Binding a helical face of a bacterial DUF2203 protein

How does a binder cover a surface that is part oily and part charged? The site on this bacterial DUF2203 domain-containing protein is helical, with alanines and leucines set among glutamates and arginines. Burying nonpolar groups is generally favorable, whereas taking a charge out of water is costly unless it finds a partner.

Target sequence: MPPRFFTLEEANSLLPTIEALVRCLVATRQELREHQQVLGEFRARASRDGGVLPGSGIAQAKTESARLLAEIHEGVREIESRGCVVKDLDQGLVDFLARRGRGQVYLCWRLGEPEIRYWHGLEEGFAGRKPLEDDPAE

Starting binder, a 71-residue minibinder: NAIPRLIKLFKKLAEAKDEEDILKSIDEIEKVLKKVKKSGDSGGESDSSFFRIIYRFVRRRKRRLERRRRQ

Structure prediction before any mutation:
Amino acid sequence: MPPRFFTLEEANSLLPTIEALVRCLVATRQELREHQQVLGEFRARASRDGGVLPGSGIAQAKTESARLLAEIHEGVREIESRGCVVKDLDQGLVDFLARRGRGQVYLCWRLGEPEIRYWHGLEEGFAGRKPLEDDPAE
Amino acid sequence: NAIPRLIKLFKKLAEAKDEEDILKSIDEIEKVLKKVKKSGDSGGESDSSFFRIIYRFVRRRKRRLERRRRQ
Repeated sequence: MPPRFFTLEEANSLLPTIEALVRCLVATRQELREHQQVLGEFRARASRDGGVLPGSGIAQAKTESARLLAEIHEGVREIESRGCVVKDLDQGLVDFLARRGRGQVYLCWRLGEPEIRYWHGLEEGFAGRKPLEDDPAE
Repeated sequence: NAIPRLIKLFKKLAEAKDEEDILKSIDEIEKVLKKVKKSGDSGGESDSSFFRIIYRFVRRRKRRLERRRRQ
């Protein structure tokens, strides 16, 4: 499928919707980690002490983990259906493909930033992002 | 129009600092979502997914907070 190109204005106008979704997904991913930590503790205790923990607790944690993972996948698809790219849910990073001169860049946004103010080359990622300096991307 | 209102309410939820304010914000969001469901107007397919994701999230967070208060 052809990629969508954003102007700075288009990306910023979508940003409130993207931010709401990213906040949900970041929290959901943290909740998933909590269930995975519980499962790890059960495995460690069963292996070390020979003790048996209630099977319903393990089954519930597995079921909730699967549900949360499916919801995370759904949320990422919802964000990306608008043409942007989820780069890192742990940091809340979303990129918007844009034109700059004859080339292509990503307009780069992180959860908590009030608007898009940075860009980076396609191979550079968040660590290489640079200020827009009020130059609109096409 | 439900989407801009939900976005404002969700920002308010994200800024809430104690459990009472969090539950109050969730209740406001739920009221808007119930209105959207009763009208049957979700504003399109992608908007329908947006509402579903927000609804599941706030309902789950509410249940977690209520469990903590009982323990």

All structures and effects on binding described here come from structure prediction, not laboratory tests. Each design is made from, and compared with, the best so far, called the baseline. Mutations are always in the binder, whose first and third helices face the target.

Design 1. Ile54Val+Arg56Tyr changes the third helix. Ile54 grazes target Ala20 and Cys24, while Arg56 lies against target Glu71 and forms a salt bridge with Glu74. In this variant, the predicted interaction is weakened. Val54 still grazes Cys24, and Tyr56 reaches Glu71 but cannot pair charges with Glu74, which is the likelier cost.

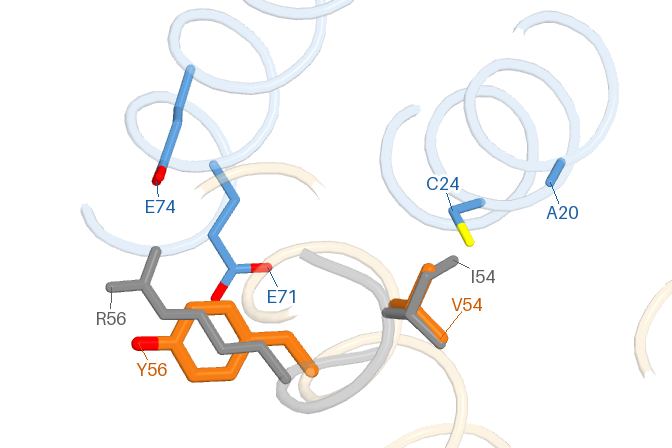
Ile54Val+Arg56Tyr near target Ala20, Cys24, Glu71 and Glu74, with old side chains gray, new ones orange and target residues blue. Only one of the repeated predictions is pictured each time, with dashes for its possible hydrogen bonds; the description keeps to bonds found in a majority of the models.

Design 2. In Lys11Leu+Phe50Trp, the original lysine brushes target Glu19, and the phenylalanine covers target Thr17, Ala20 and Leu21. Binding holds steady in the model. Leu11 rests on Glu19, while Trp50 gives up Ala20 but hydrogen-bonds to the Thr17 backbone, perhaps an even trade.

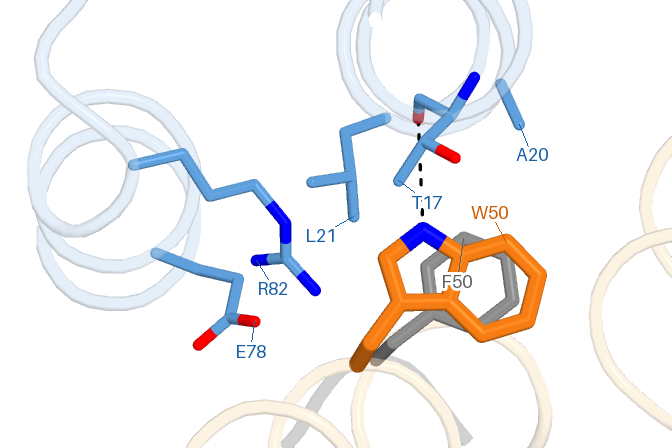
Phe50Trp beside target Thr17, Ala20 and Leu21.

Design 3. Phe57His+Arg60Gln replaces a ring lying on target Cys24 and Ala27, and an arginine that hydrogen-bonds to target Thr28, touches Leu68 and forms salt bridges with Glu31 and Glu71. This form is predicted to grip far less tightly. The model cannot place it reliably, so its contacts are unknown. Losing nonpolar cover and charge pairing together may be too much.

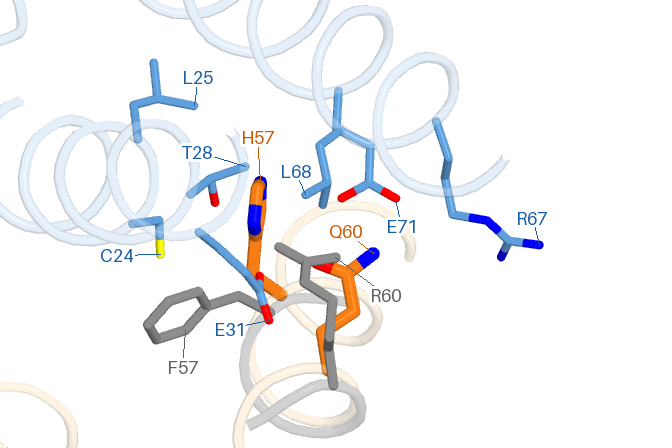
Phe57His+Arg60Gln laid onto the baseline's pose, near target Cys24, Thr28, Glu31 and Glu71.

Design 4. Ile7Met+Asp47Glu alters Ile7, which sits against target Pro16 and Thr17, and Asp47, which skims target Arg82. The computed interaction weakens. Met7 trades Thr17 for Glu19, and Glu47 finds no lasting partner. Binder Phe10 and Ala14 lose target Arg23, so the long methionine may be displacing the first helix.

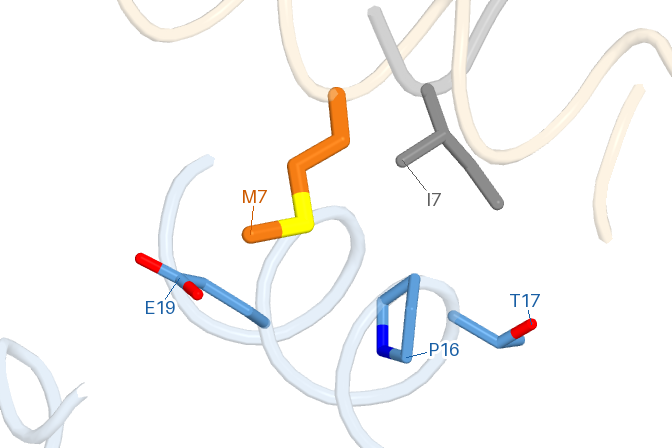
Ile7Met with target Pro16, Thr17 and Glu19.

Design 5. Phe50Tyr+Arg56Trp changes the ring over target Thr17, Ala20 and Leu21 and the partner of target Glu74. Predicted binding drops sharply. Tyr50 loses Ala20, and Trp56 touches Glu71 without a salt bridge. Since design 2 tolerates a larger ring at 50, suspicion falls mainly on position 56.

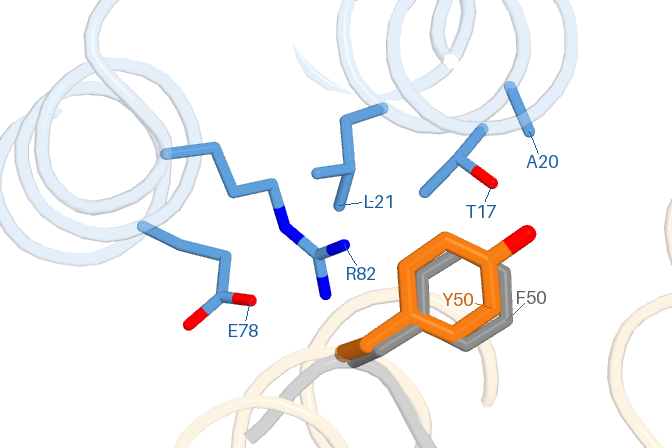
Phe50Tyr beside target Thr17, Ala20 and Leu21.

Design 6. With Asp47Asn+Arg64Pro, we replace the aspartate near target Arg82 and an arginine paired with target Glu31 and Glu34. The modelled grip loosens. Neither new residue keeps a stable contact, and the binder shifts position. Proline removes the charge and tends to disrupt helices, making it the likelier cause.

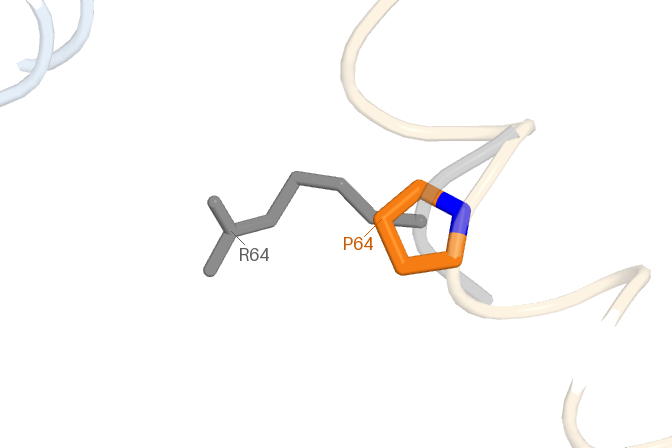
Arg64Pro, with the old binder laid onto the new pose and no target residue close enough to draw.

Design 7. Leu33Ile+Phe50Val changes a second-helix leucine with no lasting target contact, along with the ring on target Thr17, Ala20 and Leu21. The predicted interaction is preserved. Ile33 stays out of the interface, while Val50 touches target Leu21 and Glu78. Position 50 apparently does not need an aromatic ring.

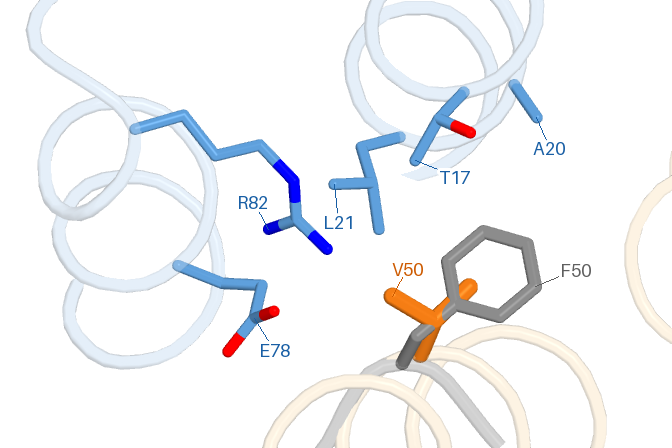
Phe50Val near target Thr17, Ala20, Leu21 and Glu78.

Design 8. In Ile53Val+Arg60Tyr, the isoleucine spans target Leu21, Glu74 and Glu78, and the arginine links target Thr28, Glu31 and Glu71. Binding falls, according to the model. Val53 contacts Leu21 and Cys24, Tyr60 lies on Ala27 and Glu31, and binder Arg64 loses Glu31. Packing probably cannot replace the lost salt bridges, though the smaller valine may contribute.

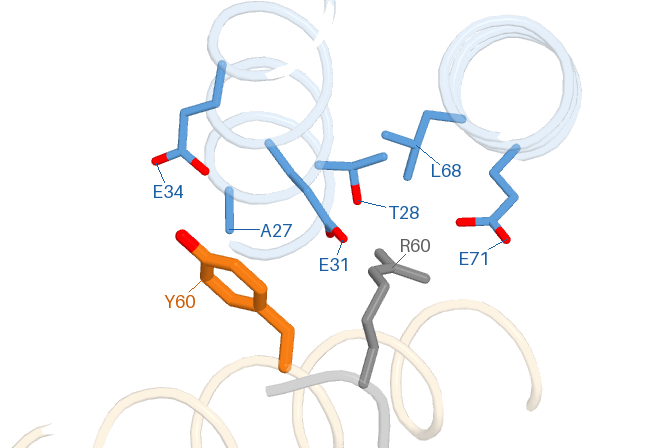
Arg60Tyr among target Ala27, Thr28, Glu31 and Glu71.

Design 9. Lys11Arg+Glu28Ala concerns the lysine brushing target Glu19 and a second-helix glutamate outside the interface. This form is expected to grip about as tightly. Ala28 likewise makes no stable contact, and Arg11 forms a salt bridge with Glu19. An exposed ion pair competes with water, which may explain the lack of gain.

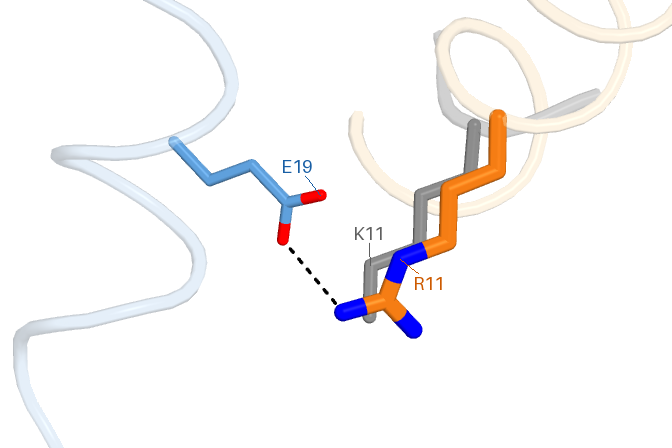
Lys11Arg beside target Glu19.

Design 10. Arg60Phe+Arg64Gln replaces the arginines that between them engage target Glu31, Glu34 and Glu71. The modelled interaction is greatly weakened. Phe60 rests on Ala27 and Glu31, and Gln64 only skims Glu34. This acidic patch is left without its positive partners, a plausible reason for so large a loss.

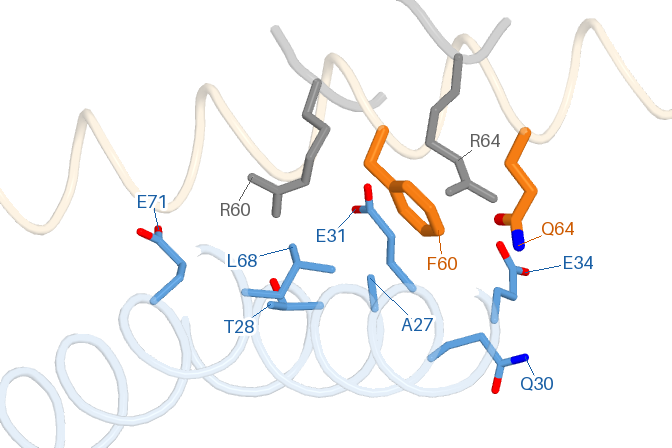
Arg60Phe+Arg64Gln facing target Ala27, Glu31, Glu34 and Glu71.

Design 11. Asp47Gln+Phe50Val revisits the aspartate near target Arg82 and the ring on target Thr17, Ala20 and Leu21. Predicted binding is essentially unchanged. Gln47 grazes Thr17 and Arg82, while Val50 touches Thr17, Leu21 and Glu78. As in design 7, a small nonpolar side chain seems sufficient at 50.

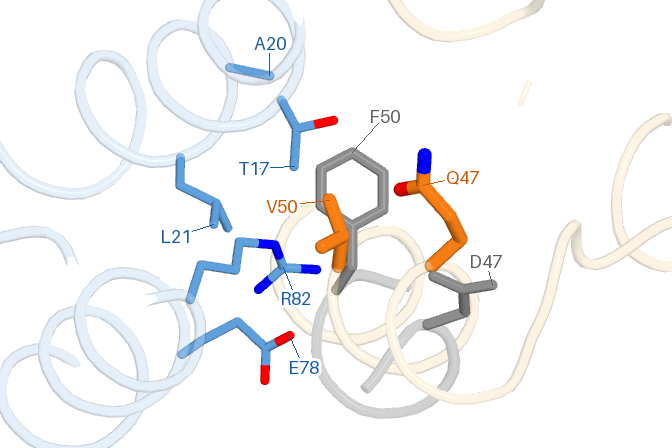
Asp47Gln+Phe50Val near target Thr17, Leu21, Glu78 and Arg82.

Design 12. Ile7Ala+Arg56Lys changes the isoleucine on target Pro16 and Thr17 and the arginine on target Glu71 and Glu74. This form is predicted to grip more tightly and becomes the baseline. Lys56 keeps the Glu74 salt bridge, and Ala7 keeps Pro16. Binder Ile3 now meets Pro16 and Thr17, and Lys11 reaches target Arg23. Less bulk at 7 may let the first helix settle, but neither mutation is tested alone.

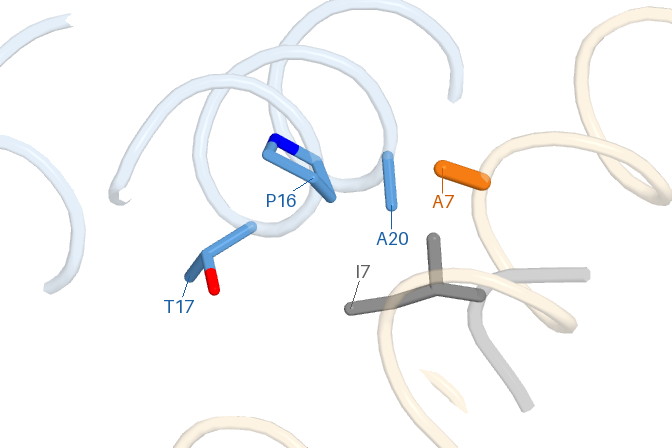
Ile7Ala with target Pro16, Thr17 and Ala20.

Design 13. Ile3Glu+Ile54Phe replaces one isoleucine on target Pro16 and Thr17 and another on target Ala20. The computed interaction is weaker. Glu3 leaves its patch to pair with target Arg82. Phe54 adds Leu21, but binder Phe50 loses Ala20, and Phe10 and Lys11 lose Arg23. Lost nonpolar cover at 3 or crowding at 54 could be responsible.

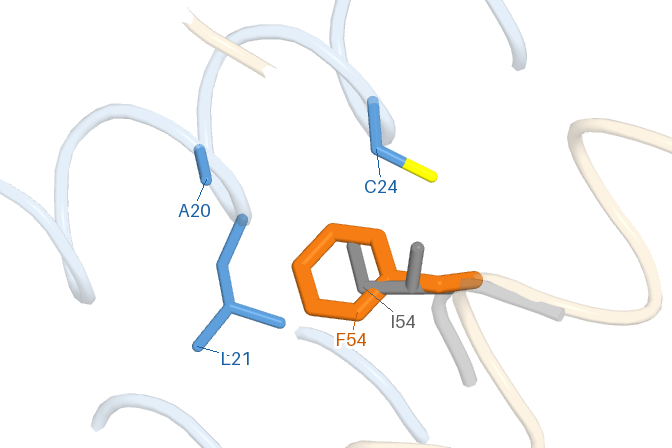
Ile54Phe beside target Ala20, Leu21 and Cys24.

Design 14. In Phe50Glu+Lys56Glu, the old ring covers target Thr17, Ala20 and Leu21, and the lysine pairs with target Glu74. Binding drops steeply in the model. Glu50 forms a salt bridge with target Arg82 but sits near Glu78, while Glu56 faces Glu74, which binder Arg52 no longer pairs with. Repulsion between like charges is the probable explanation.

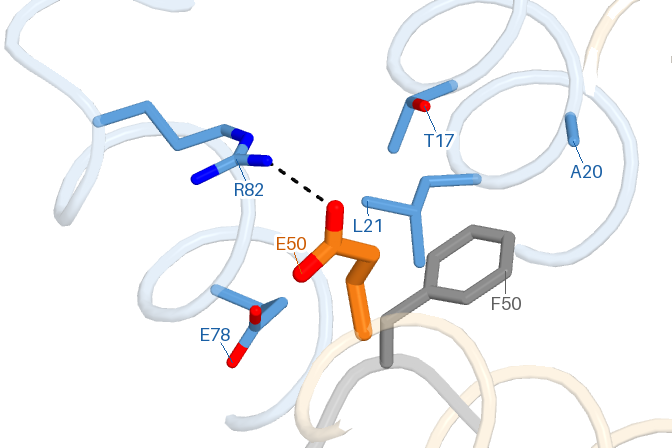
Phe50Glu near target Thr17, Leu21, Glu78 and Arg82.

Design 15. Lys11Arg+Ser49Arg changes the lysine now touching target Arg23 and a serine that grazes target Glu78. The predicted grip tightens, and both mutations join the baseline. Arg49 forms a salt bridge with Glu78, and Arg11 with Glu19, despite the nearby positive charge of Arg23. Design 9 gains nothing with Lys11Arg, which points toward Arg49, although the baseline and accompanying mutation differ.

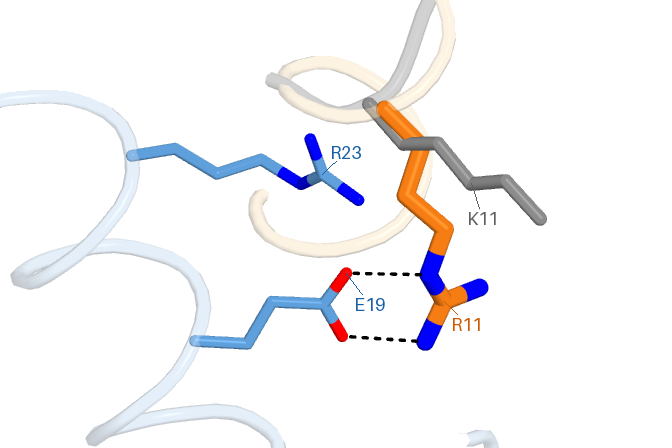
Lys11Arg with target Glu19 and Arg23.

Design 16. Phe10Val+Ile54Val trims the ring on target Ala20, Arg23 and Cys24 and the isoleucine on Ala20. The modelled interaction is maintained. Val10 keeps Ala20 and Arg23, Val54 has no lasting contact, and binder Ala14 reaches Arg23. Bulk seems dispensable at these positions, which supports blaming position 56 in design 1.

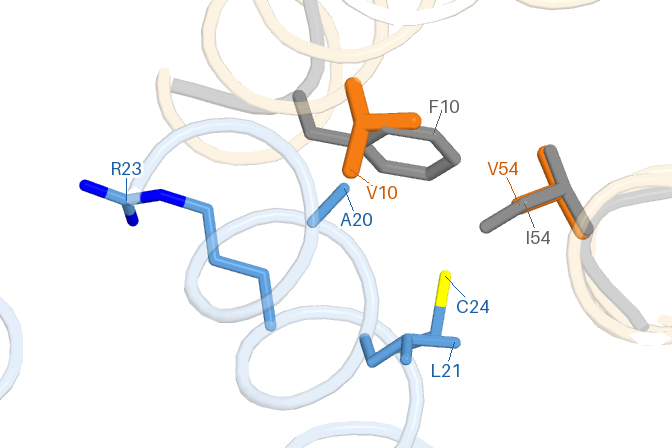
Phe10Val+Ile54Val around target Ala20, Arg23 and Cys24.

Design 17. Arg11Pro+Phe50Leu replaces the arginine on target Glu19 and Arg23 and the ring on target Thr17, Ala20 and Leu21. Predicted binding falls sharply. Pro11 loses hold of the target, while Leu50 keeps Thr17 and Leu21. Earlier designs tolerate leucine at 11 and valine at 50, so distortion of the first helix by proline is the likeliest cause.

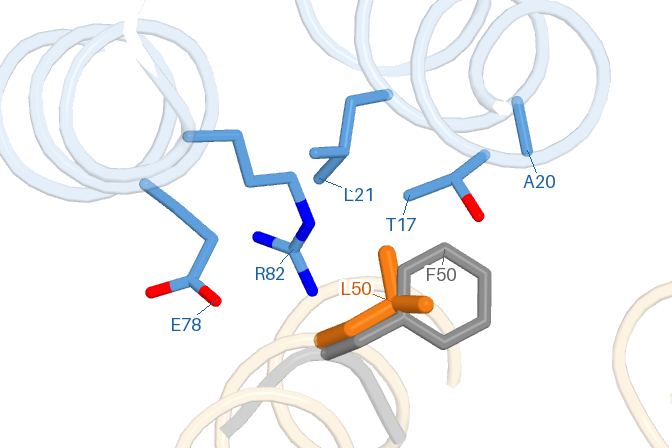
Phe50Leu beside target Thr17, Ala20 and Leu21.

Design 18. In Ile3Met+Arg61Gln, the isoleucine rests on target Pro16 and Thr17, and the arginine skims target Ala27. This form is expected to grip less tightly. Met3 only brushes its patch, while Gln61 hydrogen-bonds to target Glu31. Looser packing at 3, or less positive charge near the glutamates, may outweigh that bond.

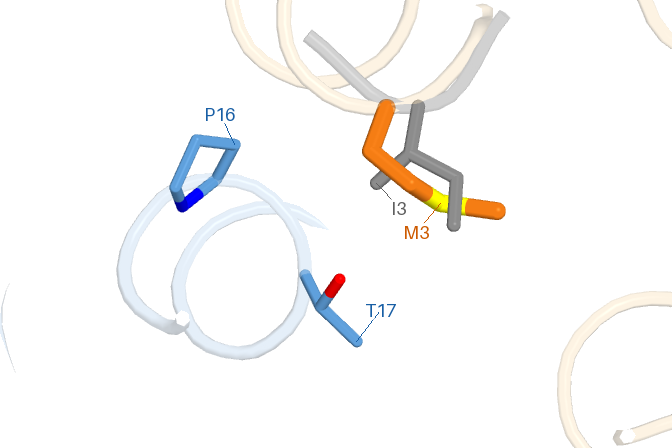
Ile3Met with target Pro16 and Thr17.

Design 19. Ile54Leu+Phe57Leu changes the isoleucine on target Ala20 and the ring on target Cys24 and Ala27. The predicted interaction is weakened. Leu54 spreads over Ala20, Leu21 and Cys24, while Leu57 trades Ala27 for Glu71, and binder Phe50 loses Ala20. The flat ring may fit this surface better, though the contacts do not settle which mutation matters.

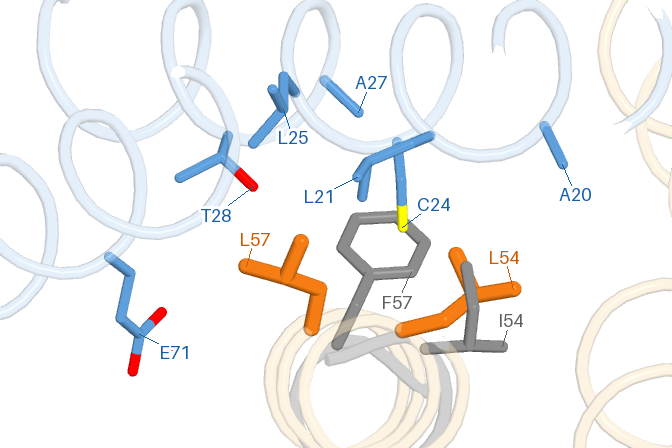
Ile54Leu+Phe57Leu near target Ala20, Leu21, Cys24, Ala27 and Glu71.

The best overall is design 15, carrying Ile7Ala+Lys11Arg+Ser49Arg+Arg56Lys. It is predicted to bind far better than the starting design, and its interface is modelled with confidence.

Final sequence: NAIPRLAKLFRKLAEAKDEEDILKSIDEIEKVLKKVKKSGDSGGESDSRFFRIIYKFVRRRKRRLERRRRQ

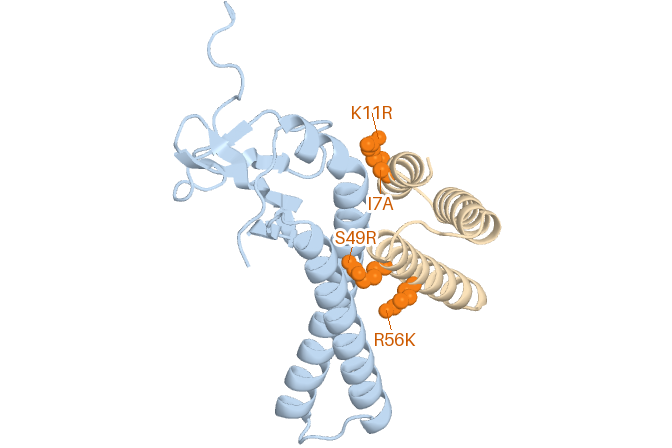
The final complex, with the target pale blue, the binder pale orange and side chains that differ from the start as orange spheres.

What does this target want? The predictions favor nonpolar cover for its oily strip and positive charges for its glutamates. Along the third helix, binder Arg49 meets target Glu78, Lys56 meets Glu74, Arg60 meets Glu31 and Glu71, and Arg64 meets Glu31 and Glu34. Every design that removes the positive charge at 56, 60 or 64 fares worse in the model.

For the strip, the predictions favor keeping binder Phe57 on target Cys24 and Ala27, Ile53 on Leu21, and Ile3 on Pro16 and Thr17, with a small alanine at 7. Binder positions 10, 50 and 54 tolerate valine, and Arg11 offers target Glu19 a partner. The predictions discourage prolines in the contacting helices, acidic side chains facing target Glu74 and Glu78, and aromatic rings in place of salt bridges. Because mutations come in pairs throughout, each single-position preference remains an inference.